# Fitting a nanobody to arsenate reductase

The starting design is a 119-residue nanobody set against an arsenate reductase from Alphaproteobacteria, touching both ends of the target chain. Every complex described here is a computed model, and every binding outcome is a prediction rather than a measurement.

Target sequence: MKEKAVSEVVIYHNPACGTSRNTLALLREKGVEPRVVEYLRAGWTEAQLTALAARAGVPLRAFLRTRGTPAEALGLTAPDVSEAALAAAMVRDPILVERPVVEGPGGVAVCRPPEKALTLL

Starting nanobody: EVQLVESGGGLVKPGGSLRLSCAASGFTDNFGAMAWFRQAPGKEREFVSKINILGGAEYADSVKGRFTISRDNAKNSLYLQMNSLRAEDTAVYYCARVQFTGRSVEYIWGQGTLVTVSS

The predicted pose of the binder on its target:
């Protein structure tokens, strides 16, 4: 018996990042064509970030990109920063989100290393 | 045409063991996650266990420590070792597998195999 799934694989992609490119290439090598979202252009919403973190089973802080961003200068690395403050900052400056985030039938994860994407298929 | 065929169900005494198998055929890939679900009479189908291509496994709380999922990627087969069976484990057990077709993601289900746990 067949039952249609409604989900698709999504990669929140930064083409300037080697890990993000390698993750996309790995998915394509496996025959999976993800929907590619260039999040630096598309941006985030707070609802989207909250949903991704919940599906990943981690606090939103786990998605914070510190290296190469203003995260520390903005005080976002402090342990008492609220989820709401993190979400608002990530909406304001999308570069603050670690990459790539991949969403698939097996869940959501930041795919560093790229092979973590295979657990989400 | 993709298919999943379960086998290994039967009648077993409480405390006994059974090993379920699921043979997958017609799939063009060998990496989609595979899972077991079950449906007891009068109840909704419920999750039992799933396993990804890398061997990472997840279990429902009701079966942890008693059931073990495994897969043979070369044979495209899925197994469920069920130990310490209880009456509440009586159900039709279904194999499920994710299939990818470009951007589409489908869940393919088997026909089910009946497990009865009774004295």

Numbering is sequential along each chain and follows no antibody scheme. In CDR1, F31 rests on target K30, and A33 shares a backbone hydrogen bond with the target's last residue, L121. In CDR2, N52 and L54 meet target T119 and L118, respectively, on a helix.

In CDR3, V98 lies against target P105, F100 against target V32 and L121, and V105 against target S7, E8 and P105. Binder G102 and R103 both engage target E33, the former through a backbone hydrogen bond. Binder I108 and the framework residue W109 reach the target's N-terminus.

## 1. R103Y

Replacing this CDR3 arginine with tyrosine is predicted to be harmful, so the starting design remains the reference, the best design so far and the basis of the next mutant. The arginine rests against target E33. The mutant cannot be placed reliably on the target, which leaves no new contacts to explain the decline.

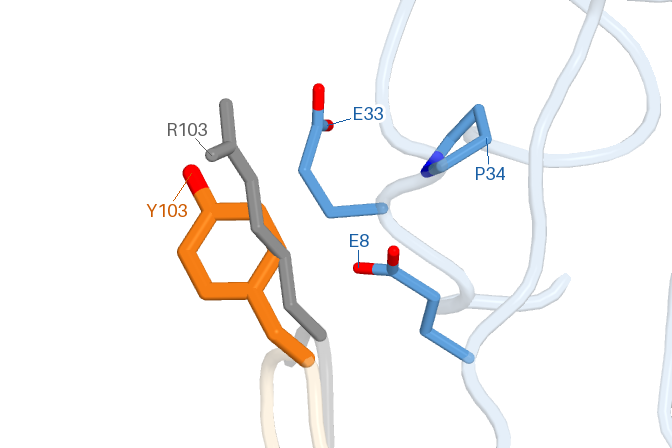
Binder edit R103Y is shown with the old side chain in gray, the new one in orange, and target E8, E33 and P34 in blue. Throughout, dashed lines are the polar contacts of just the one model drawn; the text goes by what most predictions agree on, which may be fewer bonds.

## 2. A33I/E106Y

With A33I in CDR1 and E106Y in CDR3, predicted affinity increases, and both edits enter the reference. Isoleucine keeps alanine's backbone bond to target L121 and adds packing against that residue and target G106. Where glutamate only grazes target E3 and A5, tyrosine lies along E3, K4 and A5. Binder V105 also gains a backbone bond to target V6, while binder L54 leaves target L118. Fuller packing and the removal of an acid near target E3 are both plausible causes.

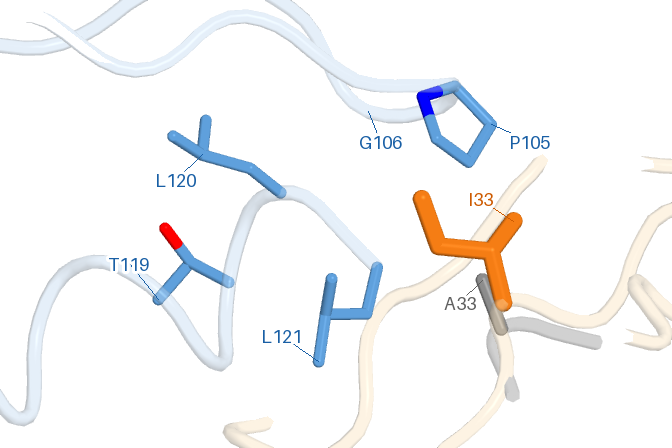
Binder edit A33I appears with target P105, G106, T119, L120 and L121.

## 3. I33V/I53E

Pairing I33V in CDR1 with I53E in CDR2 makes the modelled interaction much weaker. In the reference, I33 packs against target G106 and L121, and I53 skims target L118. The mutant has no dependable pose. Shortening one side chain may cost packing, and charging the other may be unfavorable beside a leucine, but the effects cannot be separated.

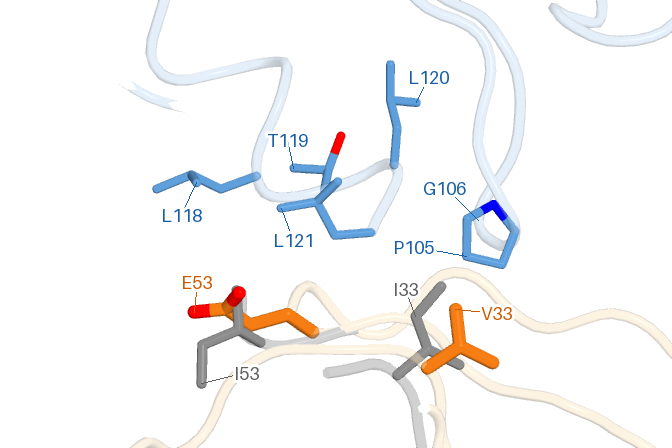
Binder edits I33V/I53E are drawn with target P105, G106 and L118 through L121.

## 4. F31D/I108L

The mutant carrying F31D in CDR1 and I108L in CDR3 is predicted to bind far worse. Its position on the target is uncertain. In the reference, F31 covers target K30, V32 and L121, whereas I108 merely brushes target M1 and K2. Losing the ring seems the likelier cause: aspartate might pair with the lysine, but it is a poor partner for valine and leucine.

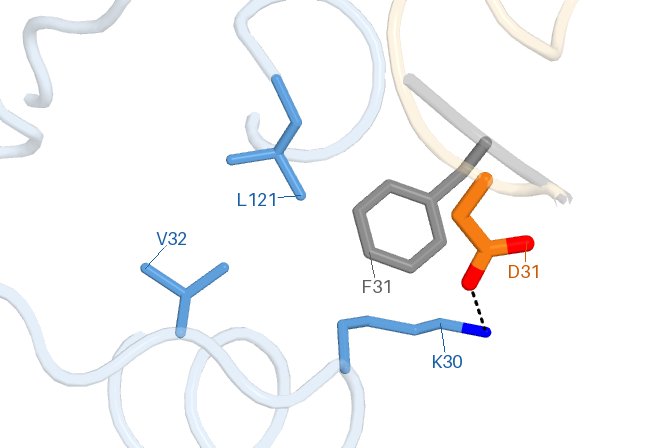
Binder edit F31D is shown beside target K30, V32 and L121.

## 5. I33F/Y106E

Predicted affinity decreases when I33F in CDR1 accompanies Y106E in CDR3. Phenylalanine retains isoleucine's contacts and also reaches target P105, but glutamate makes only glancing contact with the N-terminal stretch that tyrosine covers. Binder V105 loses its backbone bonds to target V6 and S7, while binder Y107 gains one to target E3 and settles against target A5. The CDR3 pairing appears to shift unfavorably, though either edit could contribute.

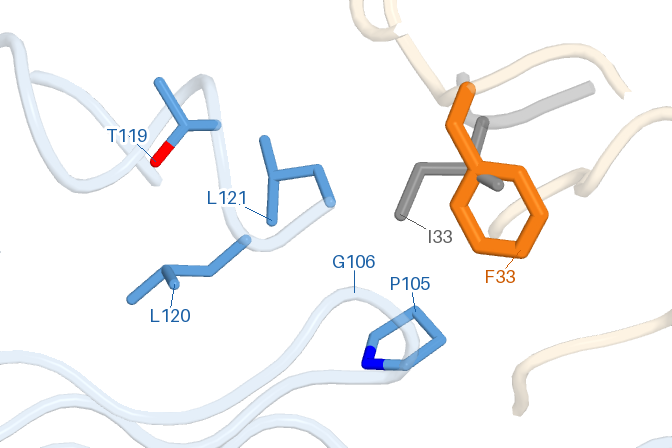
Binder edit I33F appears among target P105, G106, T119, L120 and L121.

## 6. R103P

The single CDR3 edit R103P is predicted to be helpful and is carried forward. Arginine only skirts target S7 through V9, E33 and P34. Proline fits against target E8, P34 and R35 and makes a backbone hydrogen bond with target V9; binder I33 also picks up target P105. Lacking an amide hydrogen, proline must accept that bond through its carbonyl. Its ring probably holds the loop in a shape suited to the target strand.

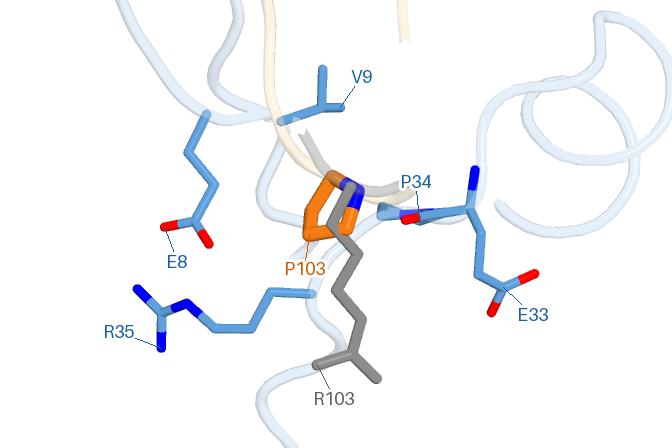
Binder edit R103P is drawn with target E8, V9, E33, P34 and R35.

## 7. F31E/P103R

Combining F31E in CDR1 with P103R in CDR3 is predicted to be very harmful. No convincing complex emerges. The edits remove both the ring lying on target K30, V32 and L121 and the proline bonded to target V9. Undoing the previous gain should account for only part of so large a loss, which suggests that an acid is unwelcome at binder position 31.

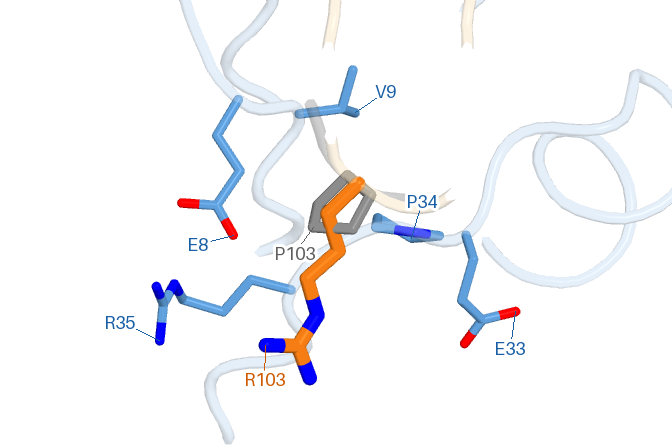
Binder edit P103R is shown near target E8, V9, E33, P34 and R35.

## 8. I53R/I108E

The modelled interaction gets much weaker with I53R in CDR2 and I108E in CDR3. In the reference, I53 leans on target L118 and I108 hardly reaches target K2; the mutant yields no trustworthy arrangement. Mutants with either charge at binder position 53 have now fared badly, hinting that it needs a nonpolar residue, although each carries a second edit.

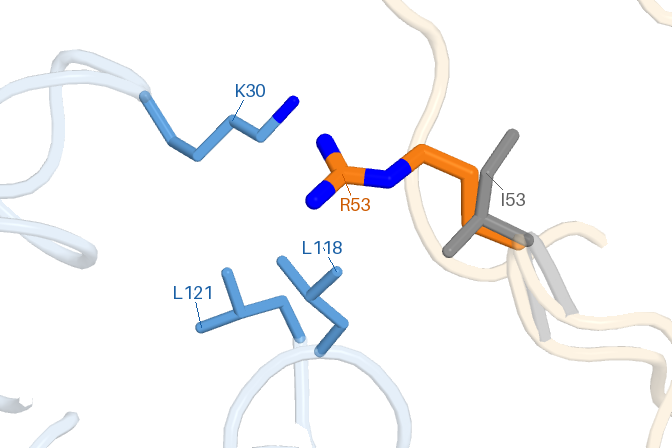
Binder edit I53R, overlaid on the reference pose, appears with target K30, L118 and L121.

## 9. I33L/P103R

This mutant, with I33L in CDR1 and P103R in CDR3, is predicted to bind worse. Leucine keeps the backbone bond to target L121 but packs against target G106 instead of P105 and L121. Arginine contacts target E33 and forms a salt bridge with target E8, yet it sits close to the positive target R35 and lacks proline's bond to target V9. The salt bridge apparently does not repay the combined costs.

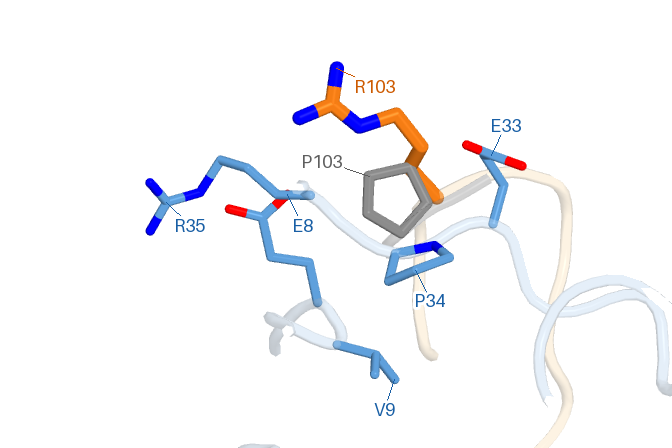
Target E8, V9, E33, P34 and R35 are drawn around binder edit P103R.

## 10. G32I

Predicted affinity falls with G32I in CDR1. Isoleucine, like glycine, makes only marginal contact with target L121, and binder P103 loses its packing against target E8. The branched side chain may restrict the loop's shape while adding no useful surface.

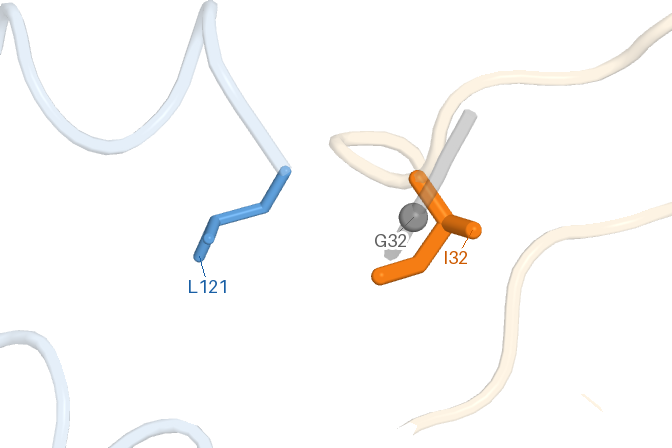
Binder edit G32I is shown with target L121.

## 11. G102N/V105I

Together, the CDR3 edits G102N/V105I weaken the modelled interaction. Asparagine does more than glycine, packing against target V32 and E33 and hydrogen bonding to the backbone of target G31 and E33. Isoleucine keeps most of valine's packing but loses the backbone bonds to target V6 and S7. Binder P103 also lets go of target V9 and P34, and binder I33 of target P105. Pairing along the target strand seems to matter more than the new contacts.

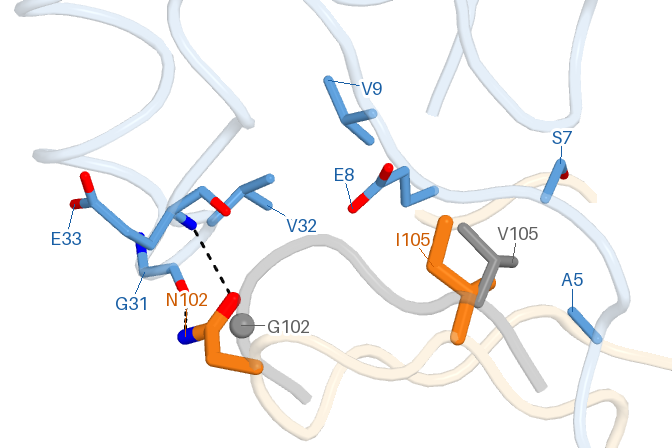
Binder edits G102N/V105I appear with target A5, S7, E8, V9, G31, V32 and E33.

## 12. F100Y/S104L

With F100Y/S104L in CDR3, the nanobody is predicted to bind better, and this mutant becomes the reference. Tyrosine occupies the same nonpolar patch as phenylalanine, formed by target V9, V32, P105 and L121. Leucine packs against target A5, which serine only brushes. That added hydrophobic contact is a reasonable explanation, but the tyrosine hydroxyl may contribute too.

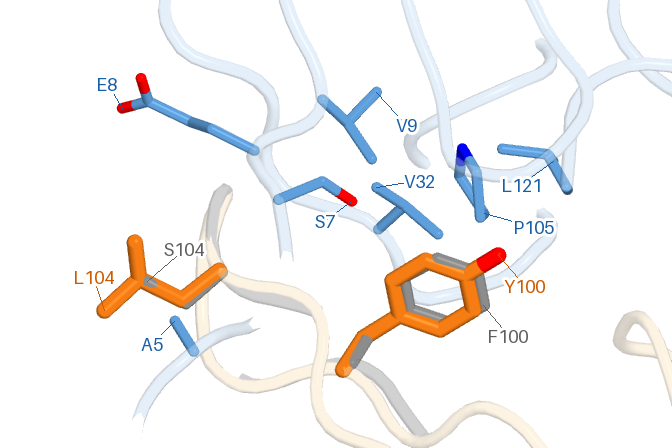
Binder edits F100Y/S104L are drawn with target A5, S7, E8, V9, V32, P105 and L121.

## 13. N52Y/G102A

Predicted affinity drops sharply with N52Y in CDR2 and G102A in CDR3. In the reference, N52 sits on target T119, and G102 passes lightly over target V32 and E33. The mutant finds no reliable placement, so the cause is conjectural: tyrosine may crowd the target helix, or alanine may hinder a turn that glycine allows.

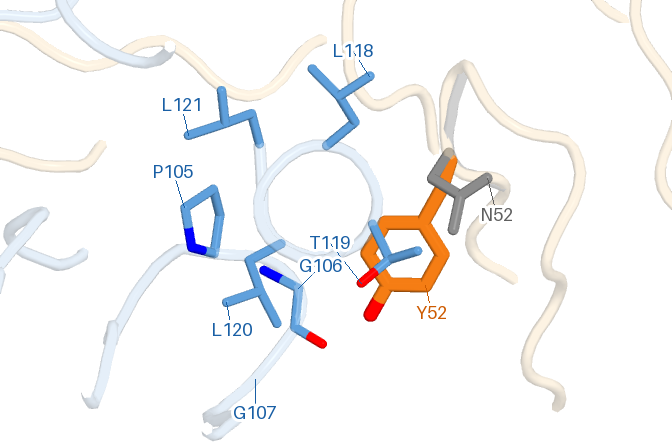
Binder edit N52Y, overlaid on the reference pose, is shown with target P105 through G107 and L118 through L121.

## 14. V98I

Enlarging a CDR3 side chain through V98I is predicted to be harmful. Both residues rest on target P105, so the contacts do not explain the difference.

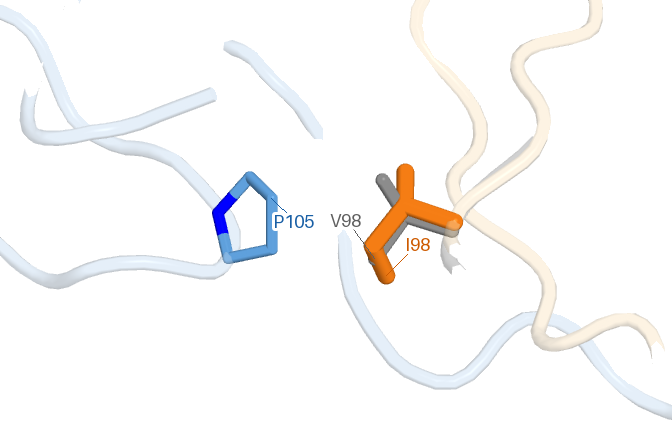
Binder edit V98I appears beside target P105.

## 15. Y106L

The CDR3 mutant Y106L is predicted to bind far worse. Tyrosine spans target E3, K4 and A5, whereas leucine moves to target V6, and binder Y100 loses its packing against target P105. As this edit stands alone, it shows the value of the tyrosine. A broad ring with a polar tip probably suits this partly charged loop better than a branched aliphatic group does.

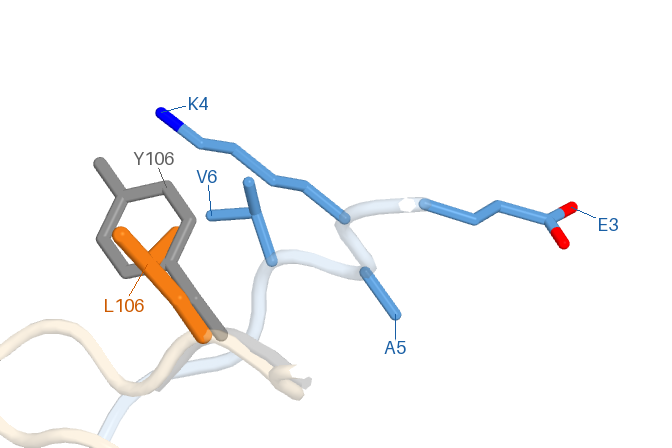
Binder edit Y106L is drawn with target E3, K4, A5 and V6.

## 16. P103V

With P103V in CDR3, the modelled interaction becomes much weaker. Valine only skims the surface that proline fits, and the backbone bond to target V9 disappears. Binder I33 and Y100 come away from target P105, and binder V105 from target V6. New contacts with target M1 and K2 do not compensate. Since valine is also small and nonpolar, proline's advantage probably lies in its ring geometry.

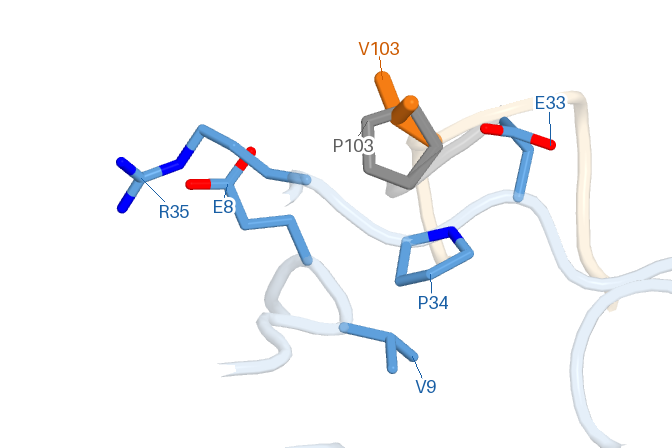
Binder edit P103V is shown among target E8, V9, E33, P34 and R35.

## 17. G102K/P103H

The neighboring CDR3 edits G102K/P103H greatly decrease predicted affinity. Lysine, like glycine, scarcely meets target E33 and forms no salt bridge. Histidine grazes target E8 and E33 without proline's packing or backbone bond, although binder L54 gains contact with target T119. Losing proline is the likely main cost, but the lysine may add to it.

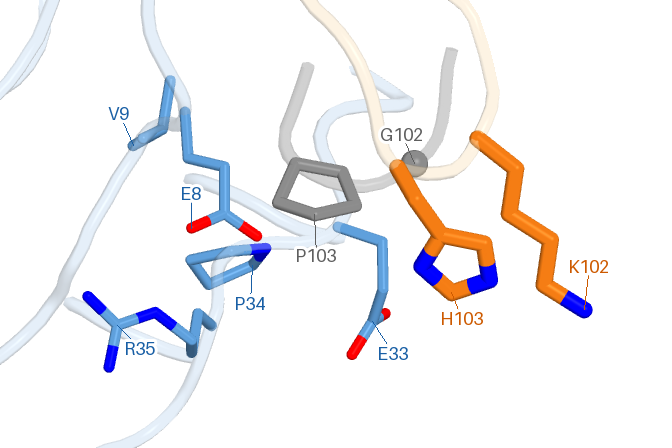
Binder edits G102K/P103H appear with target E8, V9, E33, P34 and R35.

## The final design

The best design overall is mutant 12, which carries A33I/F100Y/R103P/S104L/E106Y. It is predicted to bind far better than the starting nanobody, and its interface is modelled with moderate confidence.

Final nanobody: EVQLVESGGGLVKPGGSLRLSCAASGFTDNFGIMAWFRQAPGKEREFVSKINILGGAEYADSVKGRFTISRDNAKNSLYLQMNSLRAEDTAVYYCARVQYTGPLVYYIWGQGTLVTVSS

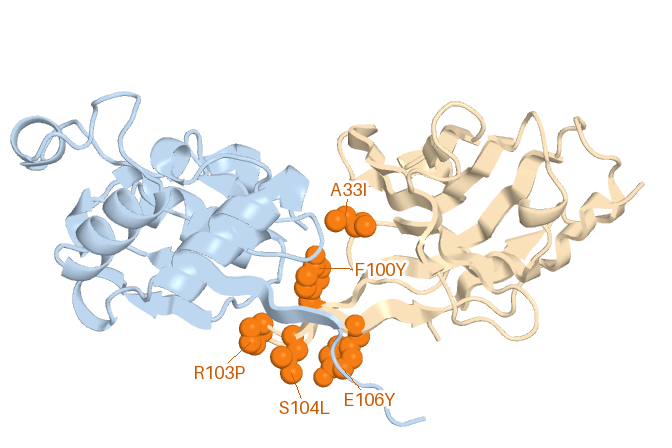
The whole final complex shows the target in pale blue, the binder in pale orange, and side chains that differ from the start as orange spheres.

## What this target wants from a binder

The predictions favor a CDR3 that follows the target's N-terminal loop and strand, with backbone bonds from binder P103 to target V9 and from binder V105 to target V6 and S7. Single edits give the clearest support to proline at binder position 103 and tyrosine at 106. Leucine at 104 and valine at 105 are favored on the evidence of paired edits.

The models also favor covering the nonpolar patch around target V32, P105 and L121, using aromatic rings at binder positions 31 and 100, isoleucine at 33 and valine at 98. Of these, only the valine is tested alone. In CDR2, K50 hydrogen bonds to the backbone of target P105, N52 rests on target T119, and position 53 seems best left nonpolar.

The predictions discourage replacing binder P103 or Y106 and placing isoleucine at binder position 32 or 98. Less certainly, they discourage acids at 31, either charge at 53 and a bulky ring at 52. No mutant replacing binder G102 improves, though each has another edit. New salt bridges and side-chain hydrogen bonds bring no predicted gain in mutants that give up backbone pairing with the target strand.